# Minibinder variants against a Lactococcus prophage protein

The target was a prophage protein from Lactococcus, or possibly one domain of it.

Target sequence: MGRQELLEYLLREIEKCGFEIFAVDILPIPAAVNVDKKLMIYNFKEASPFEIAHELIHILNKDNHRGEYFDAINPQEVRANHEALLLLWEIFEANGGTYEYFNVFVDTTDAPFELAYSIISKEYSEMHDYIVDYISYFNVLESVNIYTRIAS

Starting binder: MREKLREVARKYIKDEKDFEEFMEEIEKVKEPLGLNYKLLRMLRETENEQIARAIIALLVVLLRGLRQ

Predicted structure:
């Protein structure tokens, strides 16, 4: 599934949730959603499948956004990124994707490489995979207790 | 310019109190790019469908105007 096809799929899933979607070609952010009123506006030239999947997760979880602020450890945003990656990976696998094609997955979705690697590698690591432990270092909020045990 | 913003919002926001409160809030912002970000924040937070739809219409008008 190509980038445009994936983007259209995600938009259709949002529409299935009862959303009215407005596409624009200039917007200072990739997208904005009002979950309660089921309205969405997005930049059809700039928004990536990862960014749209992130909004879809907020829709599915019924996350009501209360103002603008940057918070790298905000649990809702961390969860949304994590779940968006898992959703996109599930779609990738359903279309014949495998871990051998991980770089294709990242290029198609425009997901942050390090985050995608840490999360997806864990799904395929069965044992003490050294790479998985190394990458888990980026997930401070989710792995604070795990990090402390590993470091000790 | 600001008169056009009031004209557009008037089409969507029926309640006079809601309309005046909304216009008062957005007219506080002097910078055009700052207005776009304020409208986007208000869109995410509002519980009023008429205001949400007015914001989308205003964003379209403002962004089209910037393309000139």
């Amino acid at each position: 599934m190509g980038r445009q096809e994936l983007l259209e799929y995600l938009l259709r899933e949002i529409e299935k949730c009862g959303f009215e979607i407005f596409a624009v070609d200039i917007l200072p952010i990739p997208a904005a959603v009002n979950v309660d009123k089921k309205l969405m506006i997005y930049n059809f030239k700039e928004a990536s499948p990862f960014e749209i999947a992130h909004e879809l997760i907020h829709i599915l979880n019924k996350d009501n956004h209360r103002g603008e602020y940057f918070d790298a450890i905000n649990p809702q945003e961390v969860r949304a990124n994590h779940e968006a990656l898992l959703l996109l990976w599930e779609i990738f696998e359903a279309n014949g994707g495998t871990y051998e094609y991980f770089n294709v997955f990242v290029d198609t979705t425009d997901a942050p490489f390090e985050l995608a690697y840490s999360i997806i590698s864990k799904e395929y690591s069965e044992m003490h995979d050294y790479i998985v432990d190394y990458i888990s270092y980026f997930n401070v909020l989710e792995s604070v207790n795990i990090y402390t045990r590993i470091a000790s | 310019m600001r008169e056009k913003l009031r004209e557009v919002a008037r089409k969507y926001i029926k309640d006079e109190k809601d309309f005046e409160e909304f216009m008062e809030e957005i007219e506080k912002v002097k910078e055009p790019l700052g207005l776009n970000y304020k409208l986007l924040r208000m869109l995410r937070e509002t519980e009023n469908e008429q205001i949400a739809r007015a914001i989308i219409a205003l964003l379209v008008v403002l962004l089209r105007g910037l393309r000139q």

All structures and binding outcomes here were predicted by a computer model, and none was measured.

## 1. R53M

Binder Arg53, on helix 4, formed a salt bridge with target Glu20 and lay against target Leu39. With methionine there, the mutant came out far behind the starting design in the prediction. The model could not place it reliably. Methionine is long but uncharged, so losing the pairing with Glu20 was the likely cause.

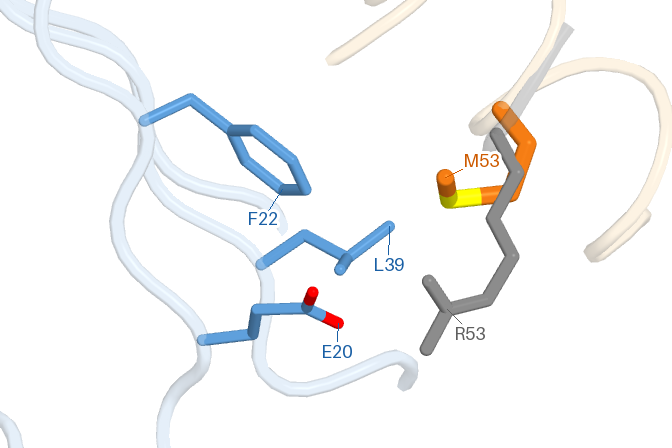
R53M beside target Glu20, Phe22 and Leu39, with the old side chain gray, the new one orange and target residues blue. These views use one predicted model apiece and draw its polar contacts as dashes; only those that persist from model to model count as bonds in the text.

## 2. V60I

Binder Val60, also on helix 4, only grazed target Val24. Isoleucine was predicted to improve binding, and this mutant became the running best. Ile60 still only brushed Val24, so the contacts did not explain the gain.

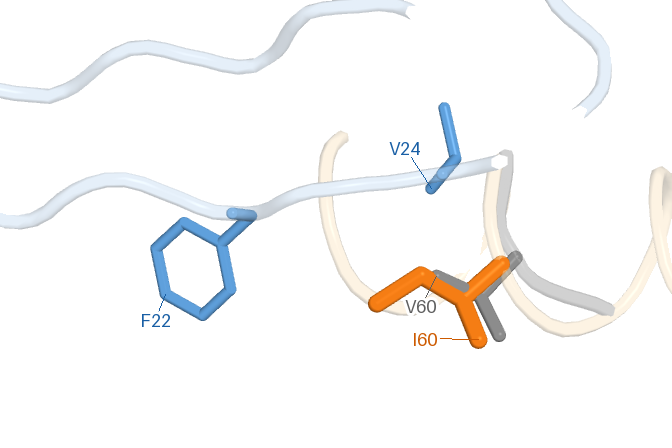
V60I with target Phe22 and Val24.

## 3. Y37W/L59W

In the binder, Tyr37 on helix 3 rested on target Pro28, and Leu59 on helix 4 met target Ile41. The double mutant was far less likely to bind, by the model, and was dropped. Both tryptophans kept those partners, while Trp37 also reached target Ile29 and Trp59 target Leu27. The large rings may have crowded the interface, though neither was tested alone.

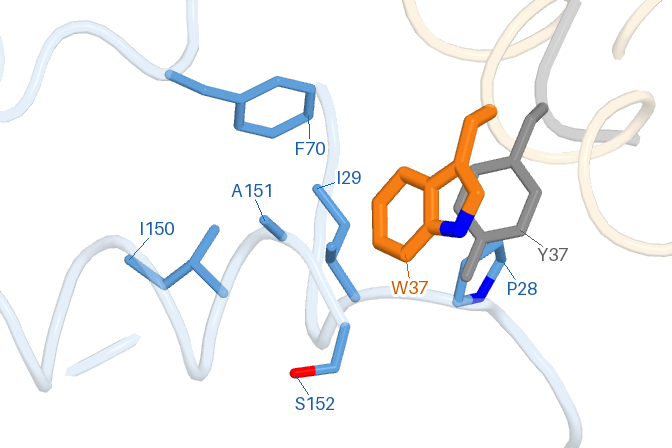
Y37W among target residues including Pro28, Ile29 and Phe70.

## 4. E45S/L63V

Binder Glu45 made glancing contact with target Arg66, while binder Leu63 sat against target Ile26 and Leu27. The pair came out ahead in the prediction, and both mutations were carried forward. Ser45 settled against Arg66, Val63 contacted target Val24 and Ile26, and binder Asn36 picked up target Pro28. The shorter valine may have fitted this hydrophobic patch better, but this mutant could not separate the two effects.

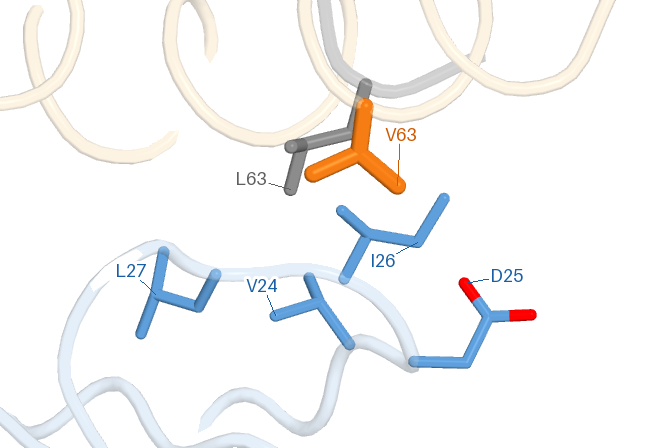
L63V along target Val24, Asp25, Ile26 and Leu27.

## 5. R44F/L59K

Binder Arg44 skimmed a broad area that included target Ile29, Ala32 and His65, and binder Leu59 leaned on target Ile41. These mutations were predicted to impair binding severely and were discarded. No dependable bound arrangement emerged. Putting lysine's charge against a nonpolar isoleucine was a plausible cause, although Phe44 may have contributed.

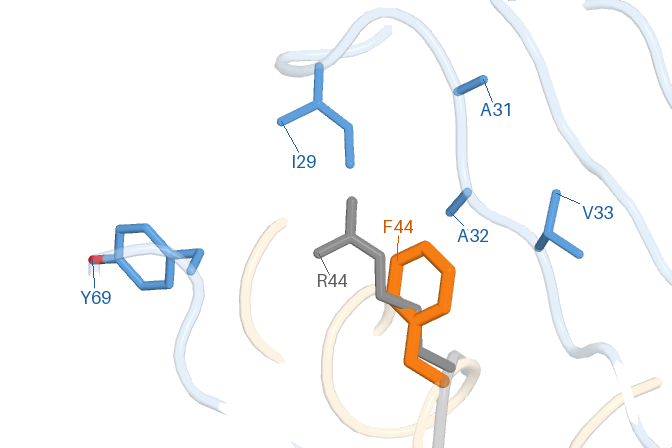
R44F overlaid on the earlier design's pose, near target Ile29, Ala31, Ala32, Val33 and Tyr69.

## 6. I56L/R67Y

On binder helix 4, Ile56 touched target Phe22 and Ile41, and Arg67 made a salt bridge to target Asp25. The mutant fell behind the running best in the prediction. Leu56 kept its partners and added target Leu39, which binder Arg53 no longer touched. Tyr67 lay on target Ile26, leaving Asp25 unpaired. The missing salt bridge or the altered packing around Leu39 could have accounted for the decline.

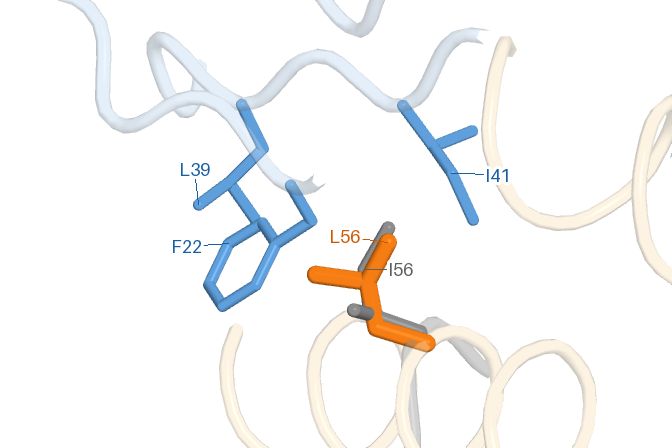
I56L facing target Phe22, Leu39 and Ile41.

## 7. R44W

Binder Arg44, with its loose contacts around target Ala32 and His65, was now changed alone. Tryptophan was expected to hurt binding and was not kept. Its ring made firmer contact with target Ile29, Ala32, His65 and Tyr69, so lost packing was no explanation. A flexible, polar side chain may simply have been easier to accommodate here.

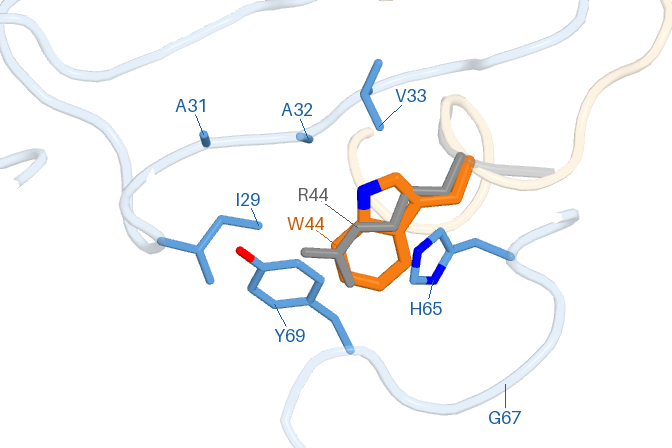
R44W with surrounding target residues including Ile29, Ala32, His65 and Tyr69.

## 8. R53E

This mutation reversed the charge of binder Arg53, the partner of target Glu20 and Leu39. By the model, the mutant was much less likely to bind than the running best. Its position on the target was uncertain. Glutamate would probably repel Glu20, and like methionine it could not supply the salt bridge.

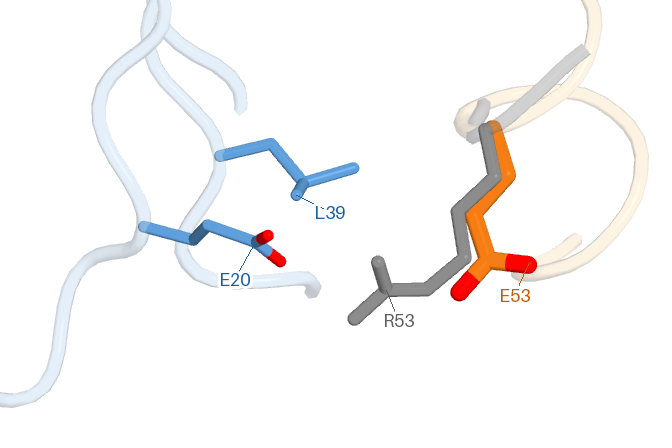
R53E next to target Glu20 and Leu39.

## 9. Y37S/L43I

Binder Tyr37 covered target Pro28 and Ile29, and the backbone of binder Leu43 hydrogen-bonded to target Asn34. The combination came out far behind in the prediction and was set aside. The model found no convincing way to dock it. Serine removed the ring that had covered the target loop, while β-branched isoleucine may have disturbed helix 3 near the hydrogen bond. Either could have been responsible.

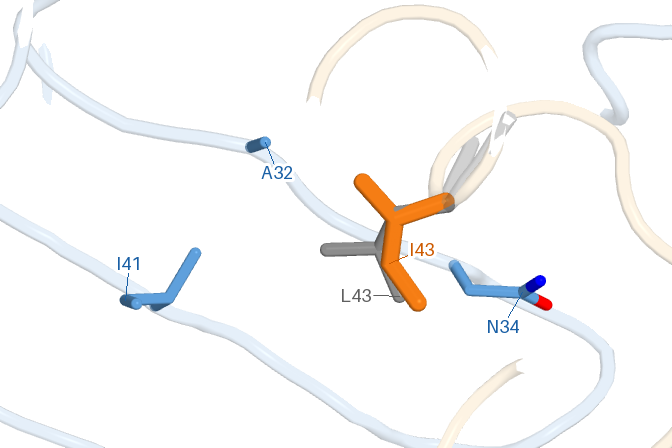
L43I with target Ala32, Asn34 and Ile41.

## 10. I56M/V63W

Binder Ile56 nestled against target Phe22 and Ile41, and binder Val63 against target Val24 and Ile26. Replacing both was expected to hurt binding badly, so the running best stood. The modelled complex was too uncertain to read contacts from. Tryptophan was perhaps too large for a site that accepted valine and leucine, though the methionine's share was unknown.

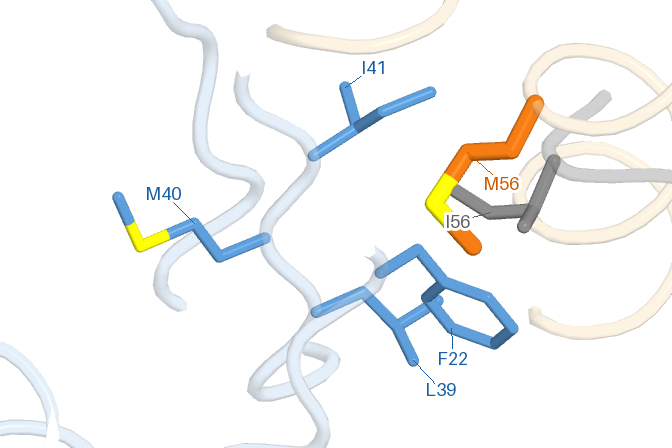
I56M near target Phe22, Leu39, Met40 and Ile41.

## 11. N36I/T46E

Binder Asn36 on helix 3 touched target Pro28, and Thr46, in the binder loop that followed, made a backbone hydrogen bond to target Asn34. Together the mutations were predicted to improve binding greatly, giving a new running best. Both contacts persisted, and binder Arg67 gained packing against target Ile26. Isoleucine plausibly matched the nonpolar proline ring better than asparagine had. Glu46 might also have helped through charge or loop shape, so the credit stayed with the pair.

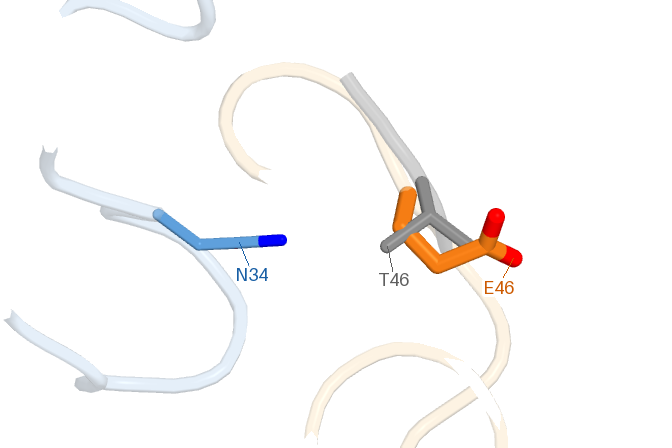
T46E beside target Asn34.

## 12. L33W/L59F

Binder Leu33 bordered target Pro28, and binder Leu59 still met target Ile41. With aromatics at both positions, the mutant trailed far behind in the prediction and was dropped. Trp33 added target Ile26, and Phe59 added target Val24 and Leu27, but binder Ile56 lost Ile41 and binder Arg67 lost Ile26. The rings seemed to have gained their contacts by displacing neighbours.

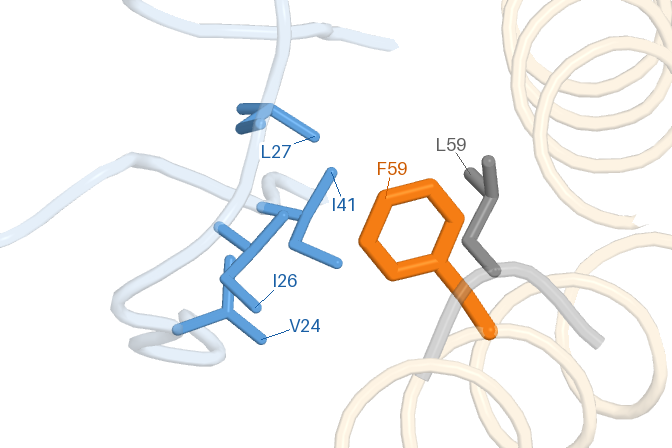
L59F among target Val24, Ile26, Leu27 and Ile41.

## 13. L43Y/R44I

Binder Leu43 rested on target Ala32 and held target Asn34 through its backbone, while binder Arg44 lightly touched the same region. The mutant was far less likely to bind, by the model, and was not retained. Yet Tyr43 kept those contacts, spread onto target Val33 and Leu39, and hydrogen-bonded to the backbone of target Leu39 and Met40. Ile44 remained loosely engaged. The contacts offered no clear cause, though burying a hydroxyl or losing the arginine may have been costly.

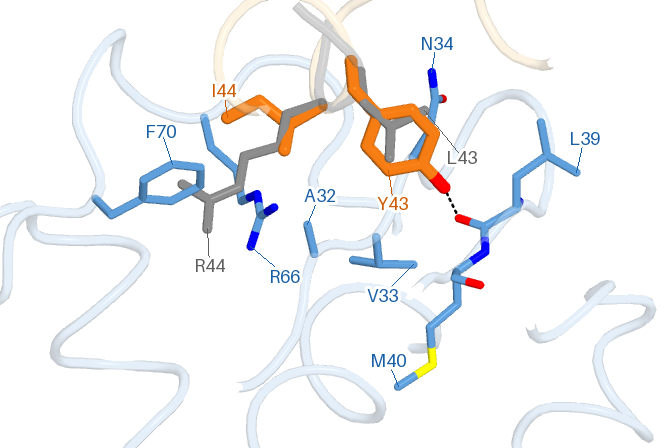
L43Y/R44I with target residues including Ala32, Asn34, Leu39, Met40 and Arg66.

## 14. S45E

Binder Ser45, by now only just in reach of target Asn34 and His65, was returned to glutamate. Predicted binding was about the same, and serine stayed. Glu45 made equally faint contacts. This suggested that L63V had supplied the gain in mutant 4, although the background had changed since then.

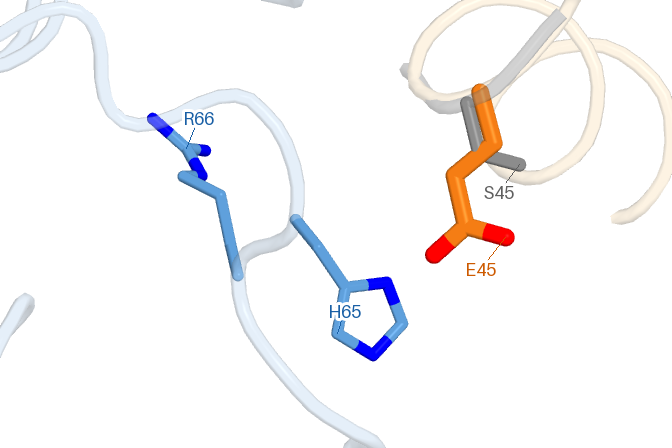
S45E near target His65 and Arg66.

## 15. E31K/L43F

Binder Glu31 sat in a loop without a consistent target partner, and binder Leu43 engaged target Ala32 and Asn34. The mutant came out roughly level in the prediction, and neither mutation was adopted. Lys31 found no lasting partner either. Phe43 kept the backbone hydrogen bond and extended to target Val33 and Leu39. A ring therefore seemed tolerable at position 43, pointing toward the hydroxyl or R44I as the trouble in mutant 13.

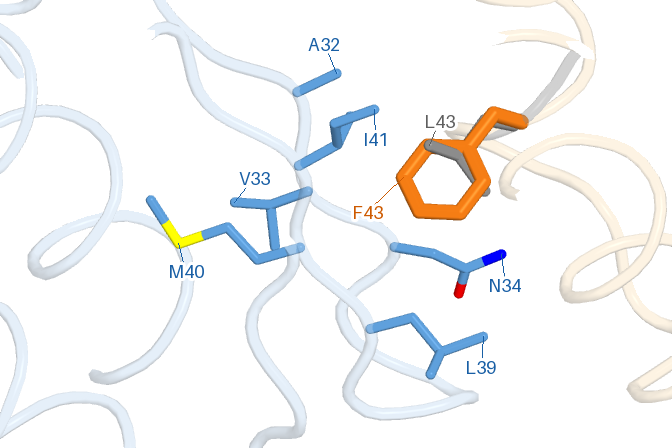
L43F against target Ala32 to Asn34 and Leu39 to Ile41.

## 16. Y37M/R53M

Binder Tyr37 lay on target Pro28, and binder Arg53 paired with target Glu20 while touching target Leu39. The two methionines were predicted to impair binding and were left out. Met37 kept Pro28 and Met53 kept Leu39, making the lost salt bridge the main suspect. The setback was milder than in mutant 1, perhaps because the mutations adopted since then helped hold the binder in place.

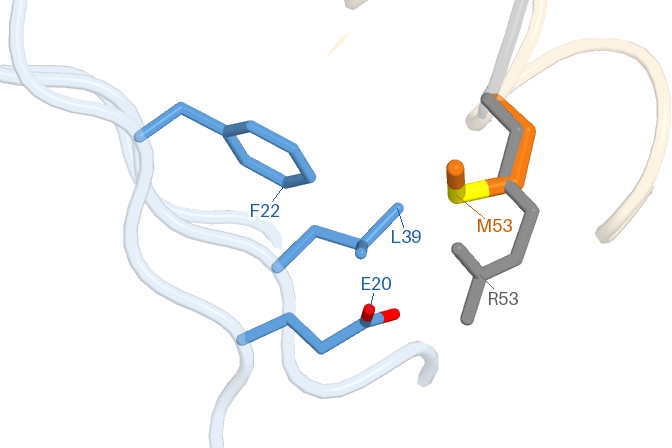
R53M alongside target Glu20, Phe22 and Leu39.

## 17. E49Y

Binder Glu49 on helix 4 had only marginal contact with target Lys37. Tyrosine was expected neither to help nor to hurt appreciably, so the running best remained. Tyr49 lay against target Lys37 and Leu39 and hydrogen-bonded to target Glu20. Binder Arg53 gave up Glu20 and Leu39 and moved onto target Phe22. Tyrosine apparently took over the arginine's role, suggesting that Glu20 could accept a neutral hydrogen-bond donor too.

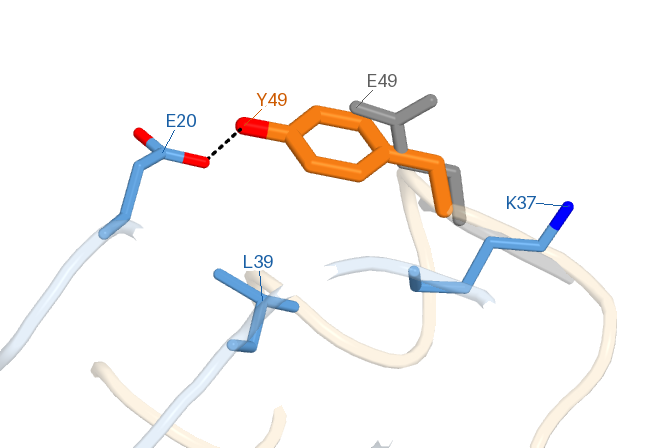
E49Y with target Glu20, Lys37 and Leu39.

## The overall best and what the target favored

Mutant 11 was the overall best. It carried N36I/E45S/T46E/V60I/L63V and came out far ahead of the start in the prediction, with a confidently modelled interface.

Final binder: MREKLREVARKYIKDEKDFEEFMEEIEKVKEPLGLIYKLLRMLRSEENEQIARAIIALLIVLVRGLRQ

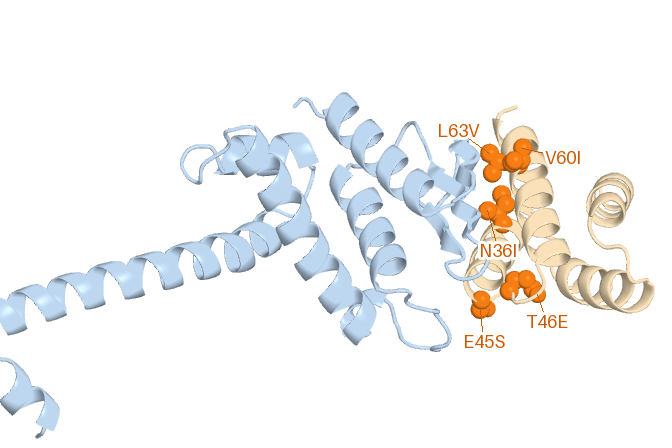
The final complex, with the target pale blue, the binder pale orange and side chains that differ from the start as orange spheres.

The predictions favored a hydrophobic face on binder helix 3, with Leu33, Ile36, Tyr37 and Leu40 gathered around the target loop at Pro28. Further along, binder Leu43 and Glu46 made backbone hydrogen bonds to target Asn34, and binder Glu47 made one to target Lys37. Leucine or phenylalanine appeared acceptable at binder position 43, arginine fared best at 44, and serine and glutamate were about equal at 45.

On binder helix 4, the predictions favored moderately sized aliphatic side chains: Ile56, Leu59, Ile60 and Val63, facing target Phe22, Val24, Ile26 and Ile41. The acidic residues flanking that patch each had a partner, with binder Arg53 at target Glu20 and binder Arg67 at target Asp25.

The model disfavored leaving those acids unpartnered, as well as tryptophan at binder position 44. Judging only from double mutants, it also argued against aromatics or lysine at 59, tryptophan at 33 or 63, and replacing Tyr37. Bulky residues repeatedly widened the contact surface without improving predicted binding, so fit appeared to matter more than size.